Fitting an antibody Fv to a BolA family protein

A surface that mixes aromatic rings with charged side chains poses an awkward chemical problem: a binder must cover the nonpolar parts without stripping water from polar groups it cannot pair. Here that surface is a set of strands, with neighbouring helices and loops, on a BolA family transcriptional regulator from Alphaproteobacteria.

Target sequence: MNRKAKITNILNENLDLYRCYVSDVSESHKGHSGYVKGEETHFEVFIISNDFENKNRLERHKMVNNFLKNEFLGSLHSITYKLMTVSESKKN

Starting Fv: VH: EVKLEESGGGLVQPGGSMKLSCATSGFTFSLFLMDWVRQSPEKGLEWVAEILLKSAGGATYYAESVKGRFTISRDDSKRRVYLQMNTLRAEDTGIYYCTGLSPTSPSALYWGQGTLVTVSA VL: DVVMTQTPLSLPVSLGNQASISCRSSQSLADSFGNNLFHWYLQKPGQSPKLLIYKVSDRASGVPDRFSGSGSGTDFTLKISRVEAEDLGVYFCSQGLYGYLTFGSGTKLEIK

The predicted pose of the binder on its target:
């Protein structure tokens, strides 16, 4: 199972998802620190979930990072997050 | 094979009520958002209602044109979604499609064949 | 609300020729990461809509490579490189990122 799929499964198991988009953006970091050819080292993660209700941005990041902490033990270098409630997503 | 089969449509007078049902198979129903979308010659494809996963509280959302008159519901044990339509109007006439969406899939809507609802005096 | 504007509304084409359909949204469909949650559906006569292209350019399973999608932000295009009789029907664009699902008004592809 590749890292994109593993991250998606972990998030699906730990959050009540409205939307979850996991994007491998490693190739946009080719030639930079942390890039490893053939490995999924850089991700963007967009989650819409009401599990983020009553949590500020820092609390949301900490919550999600905690679910994914074991993925950072390997070649995973960074994740950039966008974390919204369902209500926030519908106001746009 | 993913399968969605709508039923319950027919002819109804303005002010009447009707309940649509959608039987599903071929996917893990509890992991899918379910929607109703209707189609008419005048308005084309028009989103009607959505119900979230039971694990997300089963929250419901409605188009403004049907809010207060229509109720979407789901029965995960039977893998069915329903649309209760009350106080029907002529403009509610159309083909009603049941659709399914996985939150982790990039919006692959699966569509049933549709059931015709005709609201006419 | 997001408004999806399709052009043309009717597209007569000779078999074997290229067809091009445009869709414009009233606001950008790119998320903060630059992803566009924009899709194309085909409704053949007497049938329900079926997913054709998702995420702007990704073909759904079983869709021939003569179909291609492109675009970003507010402007999107569907191209059919060599139209076949089975391609006839109404093409709809859609978005589902923000607010409700919304659809374009449709483009009817028909034989000239």
């Amino acid at each position: 199972m590749n890292r994109k799929a593993k991250i998606t499964n972990i998030l699906n198991e730990n959050l009540d998802l409205y939307r979850c988009y996991v994007s491998d953006v490693s190739e946009s970091h080719k030639g930079h620190s942390g890039y490893v050819k053939g490995e999924e080292t850089h991700f963007e993660v967009f989650i819409i979930s009401n599990d983020f209700e009553n949590k500020n941005r820092l609390e949301r990041h900490k919550m999600v990072n905690n679910f994914l902490k074991n993925e950072f033990l390997g070649s995973l270098h960074s994740i950039t997050y966008k974390l919204m409630t369902v209500s926030e997503s519908k106001k746009n | 094979e993913v399968k969605l089969e709508e039923s319950g449509g027919g002819l109804v007078q303005p002010g009447g009520s009707m309940k649509l049902s959608c039987a599903t198979s071929g996917f893990t129903f509890s992991l899918f958002l379910m929607d109703w979308v209707r189609q008419s010659p005048e308005k084309g494809l028009e989103w009607v209602a959505e119900i979230l996963l039971k694990s997300a509280g089963g929250a419901t959302y409605y188009a403004e044109s049907v809010k207060g008159r229509f109720t979407i519901s789901r029965d995960d044990s039977k893998r069915r979604v329903y649309l209760q339509m009350n106080t029907l109007r002529a403009e509610d006439t159309g083909i009603y499609y049941c659709t399914g969406l996985s939150p982790t899939s990039p919006s692959a809507l699966y569509w049933g064949q549709g059931t015709l609802v005709t609201v006419s005096a | 609300d997001v408004v999806m504007t399709q052009t043309p509304l009717s597209l007569p084409v000779s078999l074997g020729n290229q067809a091009s359909i445009s869709c414009r949204s009233s606001q950008s469909l790119a998320d903060s990461f630059g992803n566009n949650l924009f899709h194309w559906y085909l409704q053949k006569p007497g049938q329900s809509p079926k997913l054709l292209i998702y995420k702007v350019s990704d073909r759904a399973s079983g869709v021939p490579d003569r179909f291609s999608g492109s675009g970003s932000g507010t402007d999107f295009t569907l191209k059919i490189s060599r139209v076949e009789a089975e391609d006839l029907g109404v093409y709809f664009c859609s978005q589902g990122l923000y607010g409700y699902l919304t659809f374009g008004s449709g483009t009817k592809l028909e034989i000239k």

Residues are numbered sequentially along each chain, not by an antibody convention. Every structure and outcome here is a computed prediction, and none is a lab measurement. Each mutant is made from, and compared with, the best design so far, called the working design. At first this is the starting Fv, which has no reliable placement on the target.

Given heavy-chain Pro103→Tyr, in CDR-H3, the mutant is expected to fall short of the working design in binding. Neither the proline nor the aromatic version settles into a dependable pose, so there are no contacts to explain the drop.

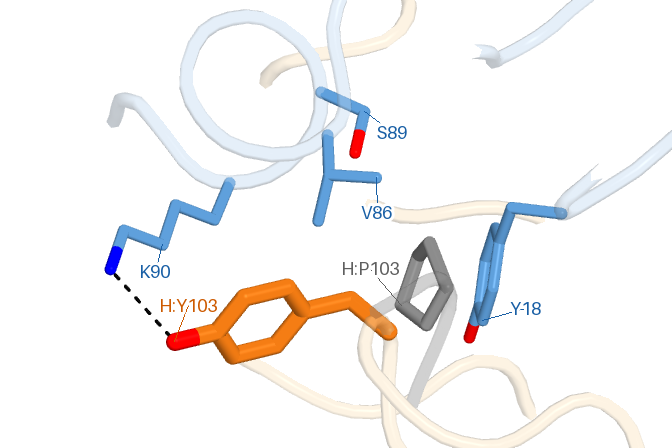
Heavy-chain Pro103→Tyr near target Tyr18, Val86, Ser89 and Lys90, with the old side chain in gray (overlaid on the new pose), the new in orange and target residues in blue. Only one of the repeated predictions is pictured each time, with dashes for its possible hydrogen bonds; the text goes by what most predictions agree on, which may be fewer bonds.

Carrying heavy-chain Pro103→Trp, the Fv is predicted to be a weaker binder than the working design. The placement is still uncertain. Two large rings faring alike hints that aromatic bulk does not suit this position.

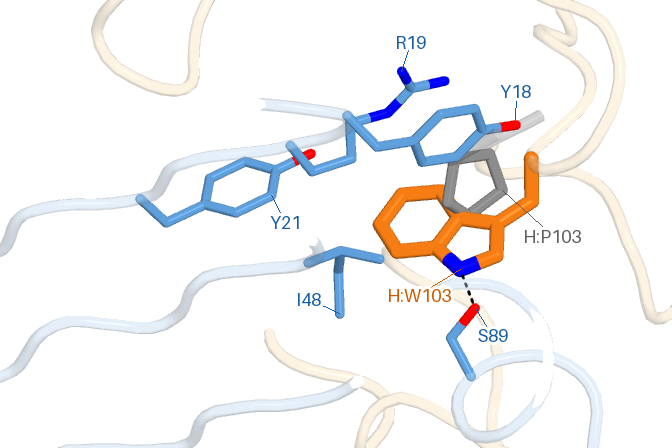
Heavy-chain Pro103→Trp near target Tyr18, Arg19 and Tyr21, with the old binder overlaid on the new pose.

Predicted affinity following light-chain Leu97→Met/Gly99→Glu turns out lower. These CDR-L3 mutations add a flexible side chain and replace a pliable glycine with an acid. With no trustworthy pose before or after, the cause stays open.

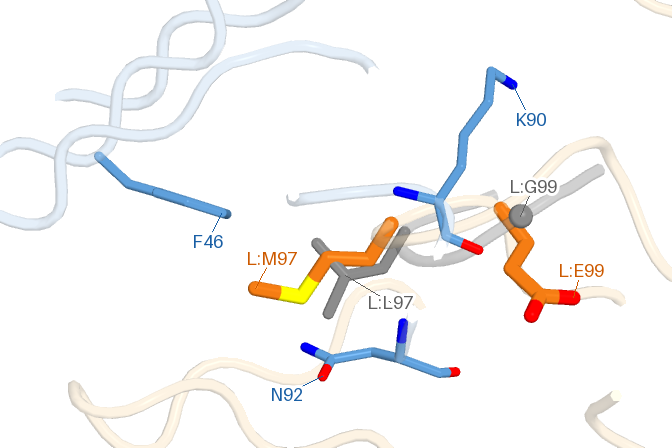
Light-chain Leu97→Met/Gly99→Glu near target Phe46, Lys90 and Asn92.

Given heavy-chain Pro103→Val, the mutant is expected to surpass the working design. A defined pose appears, with Val103 against target Tyr18 and its backbone hydrogen-bonded to that of target Cys20. Unlike proline, valine has a backbone NH and favors an extended conformation, and it is much smaller than tyrosine or tryptophan. That combination may let the loop lie close along the target strand. This mutant becomes the working design.

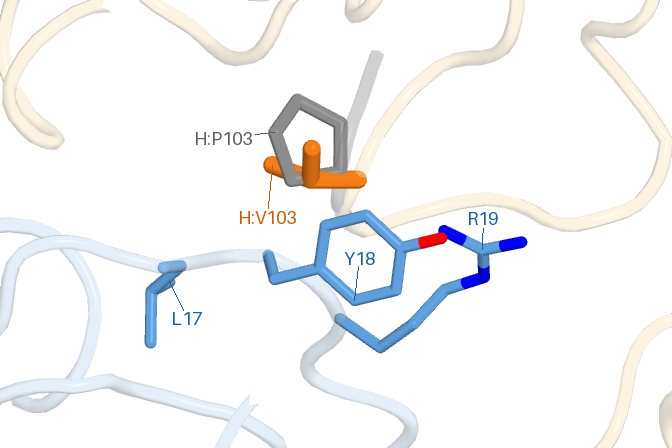
Heavy-chain Pro103→Val beside target Leu17, Tyr18 and Arg19.

With heavy-chain Leu101→Arg, in CDR-H3, the Fv is predicted to be a weaker binder. Leu101 only grazes target Arg19 and Tyr21, yet the mutant loses its defined pose. Placing a positive charge near Arg19 is a plausible cause.

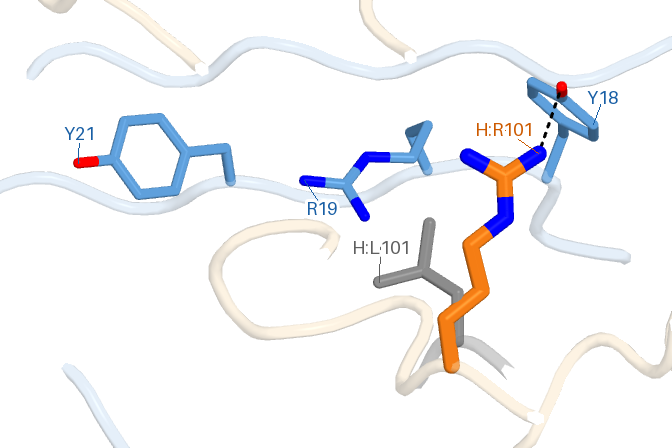
Heavy-chain Leu101→Arg near target Tyr18, Arg19 and Tyr21.

Computed affinity after heavy-chain Ser105→Asp comes out higher. This CDR-H3 residue merely brushes target Tyr21 in either form, while elsewhere light-chain Lys55 gains a hydrogen bond to target Ser23. The benefit may be indirect, since the aspartate's own contacts do not explain it. Asp105 is kept.

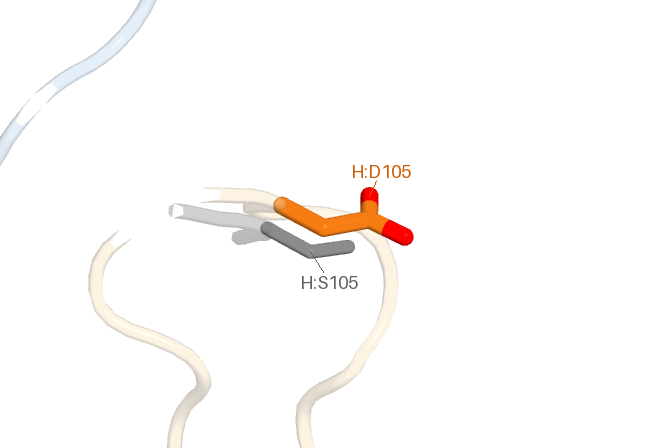
Heavy-chain Ser105→Asp, with no target residue close enough to draw.

Given heavy-chain Ala56→Leu, in CDR-H2, the mutant is predicted to outdo the working design. Alanine hardly reaches target Leu17, whereas leucine rests against Asp16, Leu17 and Tyr18. Heavy-chain Val103 now also meets target Leu17, and light-chain Gly99 gains a backbone hydrogen bond with target Lys90. The longer nonpolar side chain seems to fill spare room and seat the whole Fv more closely. Leu56 is carried forward.

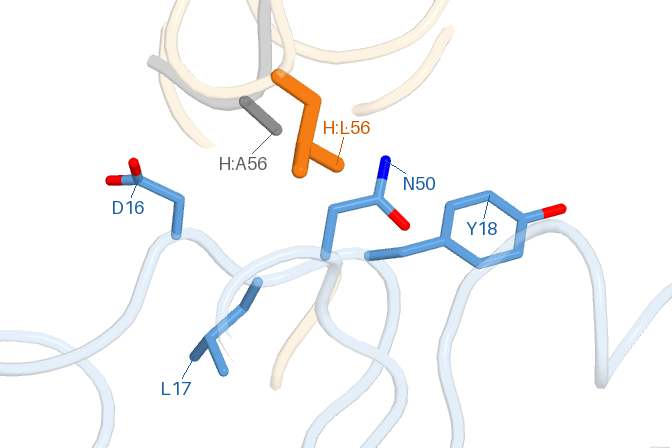
Heavy-chain Ala56→Leu beside target Asp16, Leu17, Tyr18 and Asn50.

Carrying light-chain Phe33→Leu/Tyr100→His, the Fv is modelled as a weaker binder. Phe33 in CDR-L1 spans target Glu44, Phe46, Thr80, Tyr81 and Lys82, but leucine reaches only Phe46 and Met84. His100 in CDR-L3 keeps tyrosine's contact with target Lys90 and adds a hydrogen bond to its backbone. However, light-chain Gly99 loses its own bond to that residue, and light-chain Leu37 leaves target Phe46. The reduced coverage may matter, though the two mutations cannot be separated.

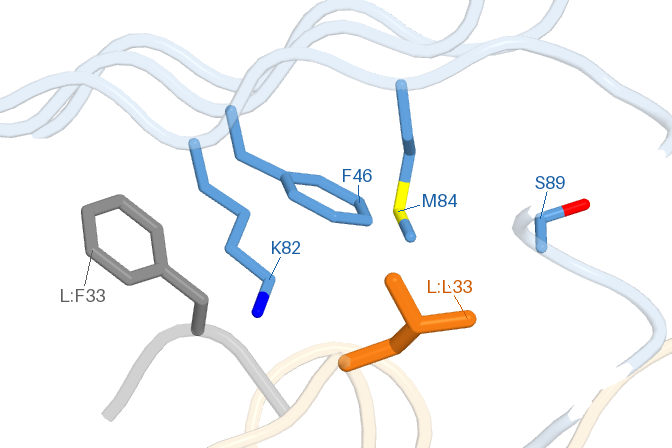
Light-chain Phe33→Leu near target Phe46, Lys82, Met84 and Ser89, with the old binder overlaid on the new pose.

Predicted affinity following heavy-chain Leu52→Phe/Val103→Trp is far lower. In the working design, Leu52 of CDR-H2 touches target Tyr18 and Val86, while Val103 covers Leu17 and Tyr18 and pairs with the Cys20 backbone. The mutant has no dependable pose. Crowding around Tyr18 would fit the earlier aromatics at 103, but either mutation could be responsible.

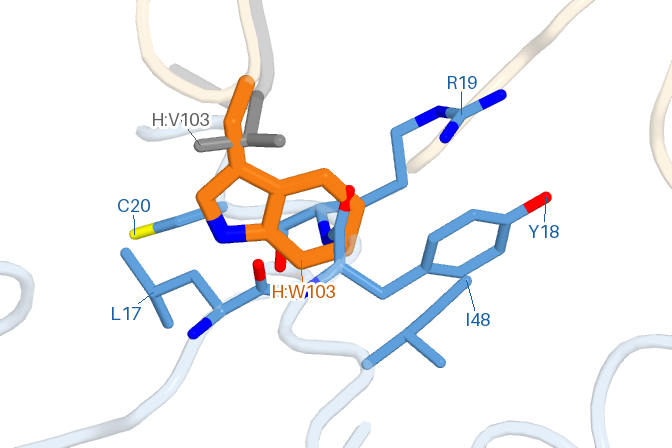
Heavy-chain Val103→Trp, overlaid on the earlier pose, near target Leu17, Tyr18, Arg19 and Cys20.

Given light-chain Gly96→Arg, in CDR-L3, the mutant is expected to trail the working design. Glycine makes no lasting contact, and arginine brings its positive charge close to target Arg19. Repulsion is the likely cost.

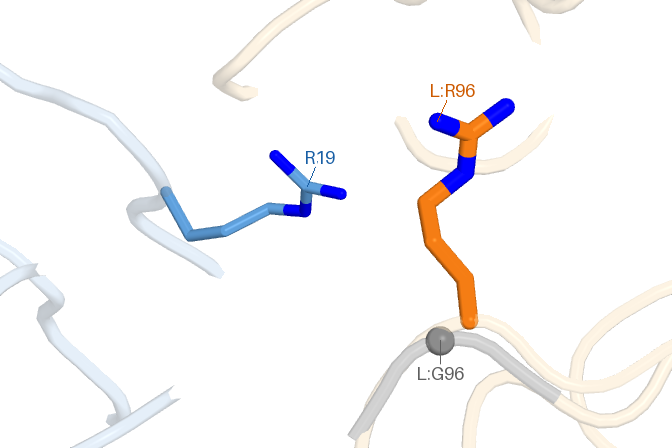
Light-chain Gly96→Arg near target Arg19.

Carrying heavy-chain Leu101→Tyr/light-chain Phe33→Tyr, the Fv is predicted to be a much weaker binder. The slight contact of Leu101 with target Arg19 and Tyr21 and the broad footprint of Phe33 give way to an uncertain pose. A ring may be too large at 101, as arginine may have been, or a hydroxyl may be poorly accommodated at 33. This pair cannot tell which.

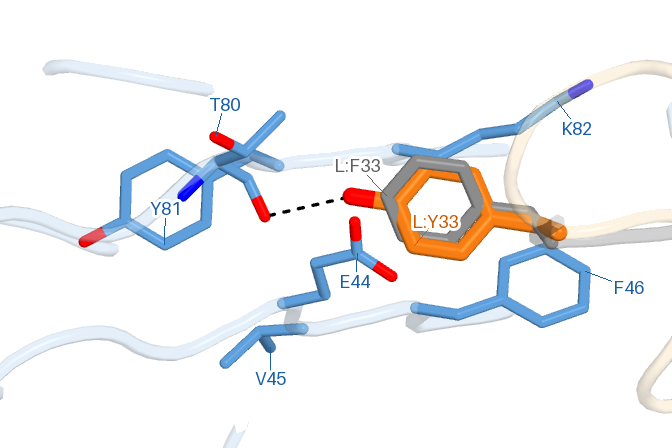
Light-chain Phe33→Tyr beside target Glu44, Val45, Phe46, Thr80, Tyr81 and Lys82.

Computed affinity after heavy-chain Glu50→Asn, in CDR-H2, drops sharply. Glu50 lies against target Tyr18, hydrogen-bonds to it, and forms a salt bridge with target Lys90. Asparagine is shorter and neutral, and with it no reliable pose remains. Polarity alone appears not to be enough.

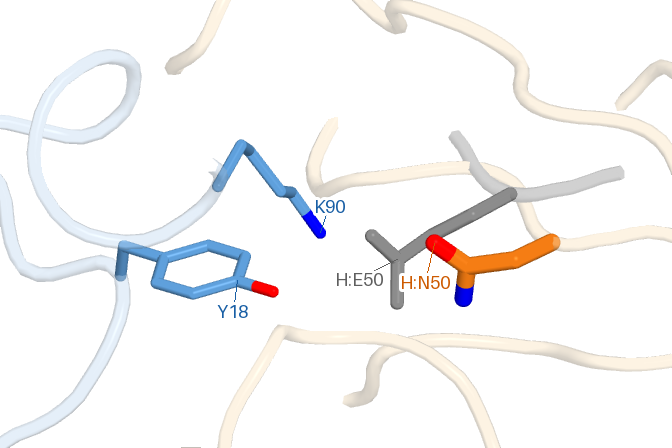
Heavy-chain Glu50→Asn near target Tyr18 and Lys90.

Given heavy-chain Pro106→Met, in CDR-H3, the mutant is expected to fall well short of the working design. Both residues rest on target Tyr21, and heavy-chain Leu33 gains contact with target Arg19. But three contacts disappear: heavy-chain Val103 with target Leu17, light-chain Asn36 with target Tyr21, and light-chain Leu37 with target Phe46. Proline's rigid ring probably holds the loop in a shape that lets both chains fit.

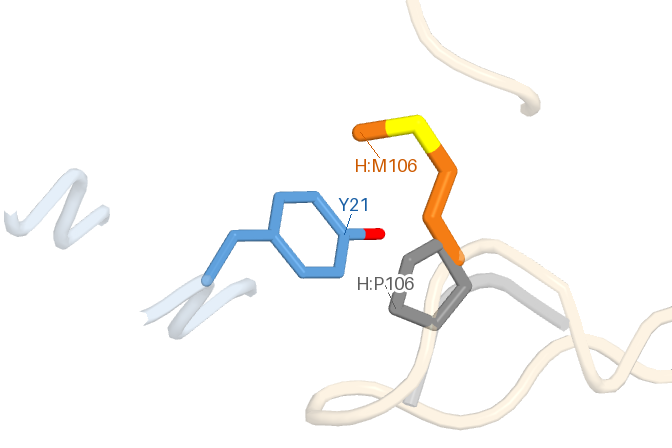
Heavy-chain Pro106→Met beside target Tyr21.

With heavy-chain Glu50→Tyr, the Fv is predicted to bind far more weakly. The glutamate's links to target Tyr18 and Lys90 give way to an unsettled pose. Tyrosine can hydrogen-bond, but like asparagine it offers the lysine no negative charge.

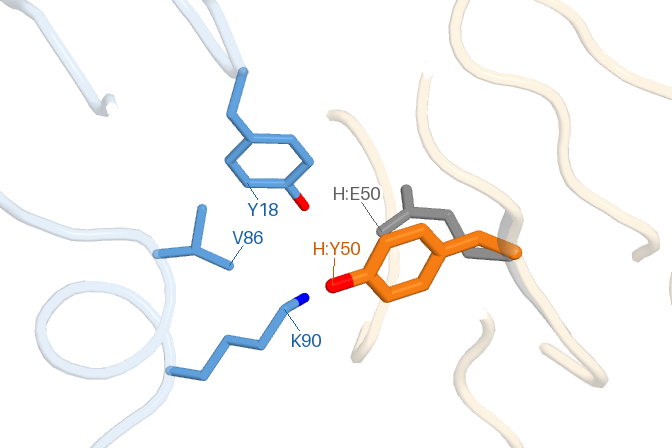
Heavy-chain Glu50→Tyr, overlaid on the earlier pose, near target Tyr18, Val86 and Lys90.

Predicted affinity following heavy-chain Leu33→Trp, in CDR-H1, is much lower. Leucine sits against target Tyr18, and tryptophan leaves the Fv without a convincing placement. Heavy-chain residues 50, 52, 56 and 103 already surround that tyrosine, so there may be no room for an indole.

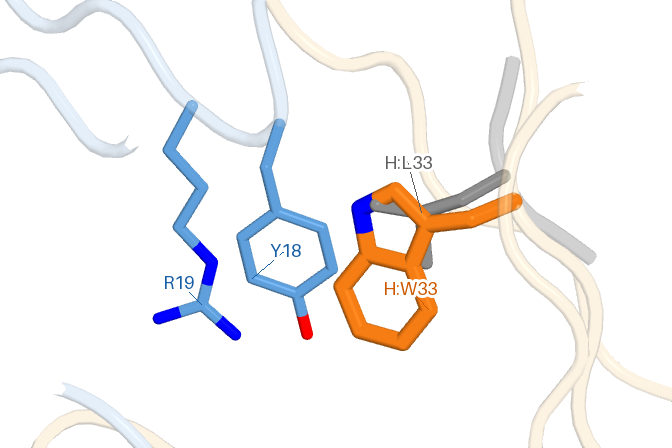
Heavy-chain Leu33→Trp near target Tyr18 and Arg19.

Given light-chain Leu37→Ile/Leu97→Tyr, the mutant is expected to bind far less well than the working design. Leu37 in CDR-L1 touches target Tyr21 and Phe46, while isoleucine, branched nearer the backbone, holds no stable contact. Position 97 goes from skimming target Ser89 to lying on Phe46 and hydrogen-bonding to Lys82, but light-chain Gly99 loses its backbone bond to target Lys90. The new contacts apparently do not repay the lost ones, though neither mutation is tested alone.

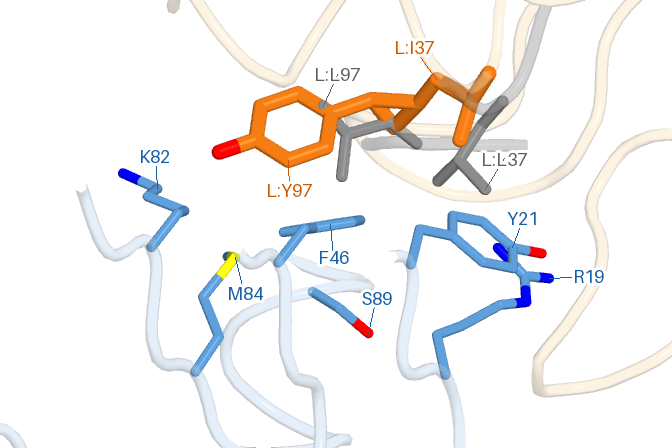
Light-chain Leu37→Ile/Leu97→Tyr near target Tyr21, Phe46, Lys82 and Ser89.

Carrying heavy-chain Glu50→Phe, the Fv is modelled as a far weaker binder. Phenylalanine can supply neither the hydrogen bond to target Tyr18 nor the salt bridge to Lys90, and the pose again becomes uncertain. All three replacements remove the carboxylate, which suggests that it is what this spot needs.

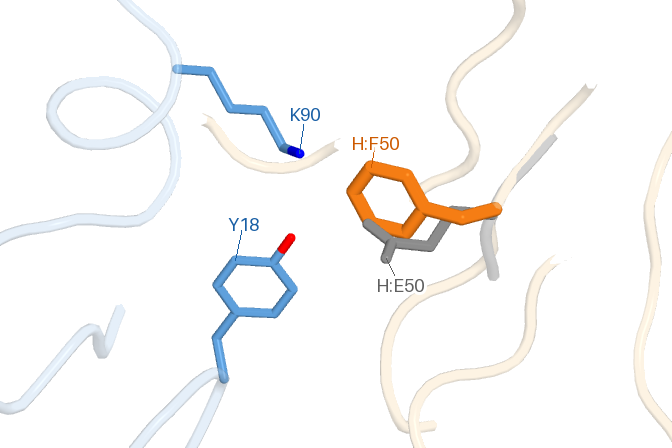
Heavy-chain Glu50→Phe, overlaid on the earlier pose, near target Tyr18 and Lys90.

Computed affinity after heavy-chain Ser30→Arg/light-chain Gly34→Leu comes out higher. Position 30, in CDR-H1, has no persistent target contact in either form. Leu34, in CDR-L1, just reaches target Lys82, which glycine did not. Light-chain Asp31 now also lies against that lysine, and light-chain Tyr98 against target Lys91. A small shift of the light-chain loops could explain the gain, but neither mutation can be credited alone. Both are kept.

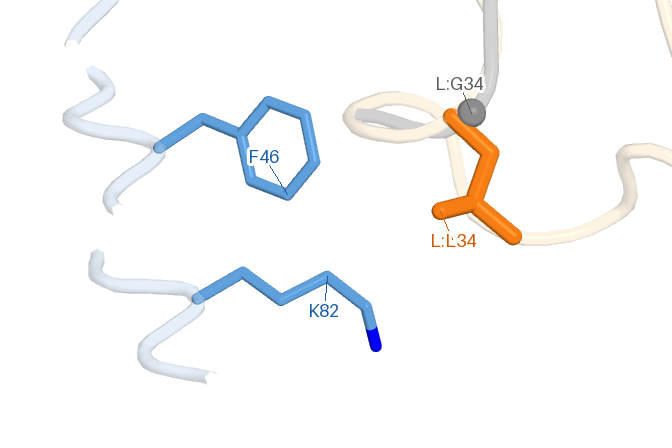
Light-chain Gly34→Leu near target Phe46 and Lys82.

This working design is the best overall, carrying heavy-chain Ser30→Arg/Ala56→Leu/Pro103→Val/Ser105→Asp and light-chain Gly34→Leu. It is predicted to bind far better than the starting Fv, although confidence in its modelled interface is only moderate.

Final Fv: VH: EVKLEESGGGLVQPGGSMKLSCATSGFTFRLFLMDWVRQSPEKGLEWVAEILLKSLGGATYYAESVKGRFTISRDDSKRRVYLQMNTLRAEDTGIYYCTGLSVTDPSALYWGQGTLVTVSA VL: DVVMTQTPLSLPVSLGNQASISCRSSQSLADSFLNNLFHWYLQKPGQSPKLLIYKVSDRASGVPDRFSGSGSGTDFTLKISRVEAEDLGVYFCSQGLYGYLTFGSGTKLEIK

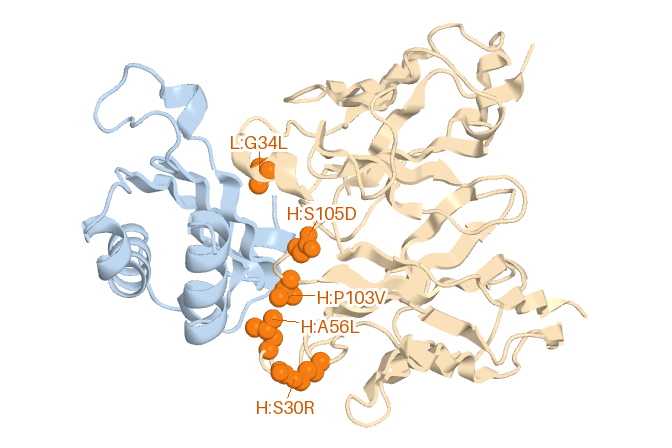
The whole final complex, with the target in pale blue, the binder in pale orange and side chains that differ from the start as orange spheres.

For this target, the predictions favor a close ring of aliphatic side chains around Tyr18: leucines at heavy-chain 33, 52 and 56, and a compact valine at 103 whose backbone pairs with target Cys20. They favor glutamate at heavy-chain 50, linking target Tyr18 and Lys90, and proline at heavy-chain 106 against target Tyr21.

On the light chain, the favored design lays Phe33 across the target strands around Phe46, supported by Asn36 and Leu37, although the evidence for positions 33 and 37 comes from paired mutations. Light-chain Asp31 forms a salt bridge with target Lys82, Lys55 hydrogen-bonds to target Ser23, and the backbones of Tyr98 and Gly99 pair with target Ser89 and Lys90.

The predictions argue against large aromatics at heavy-chain 33 and 103, positive charge near target Arg19, loss of the acid at heavy-chain 50, and a flexible replacement for the proline at heavy-chain 106. They also disfavor mutants that gain a local contact while disturbing the fit elsewhere.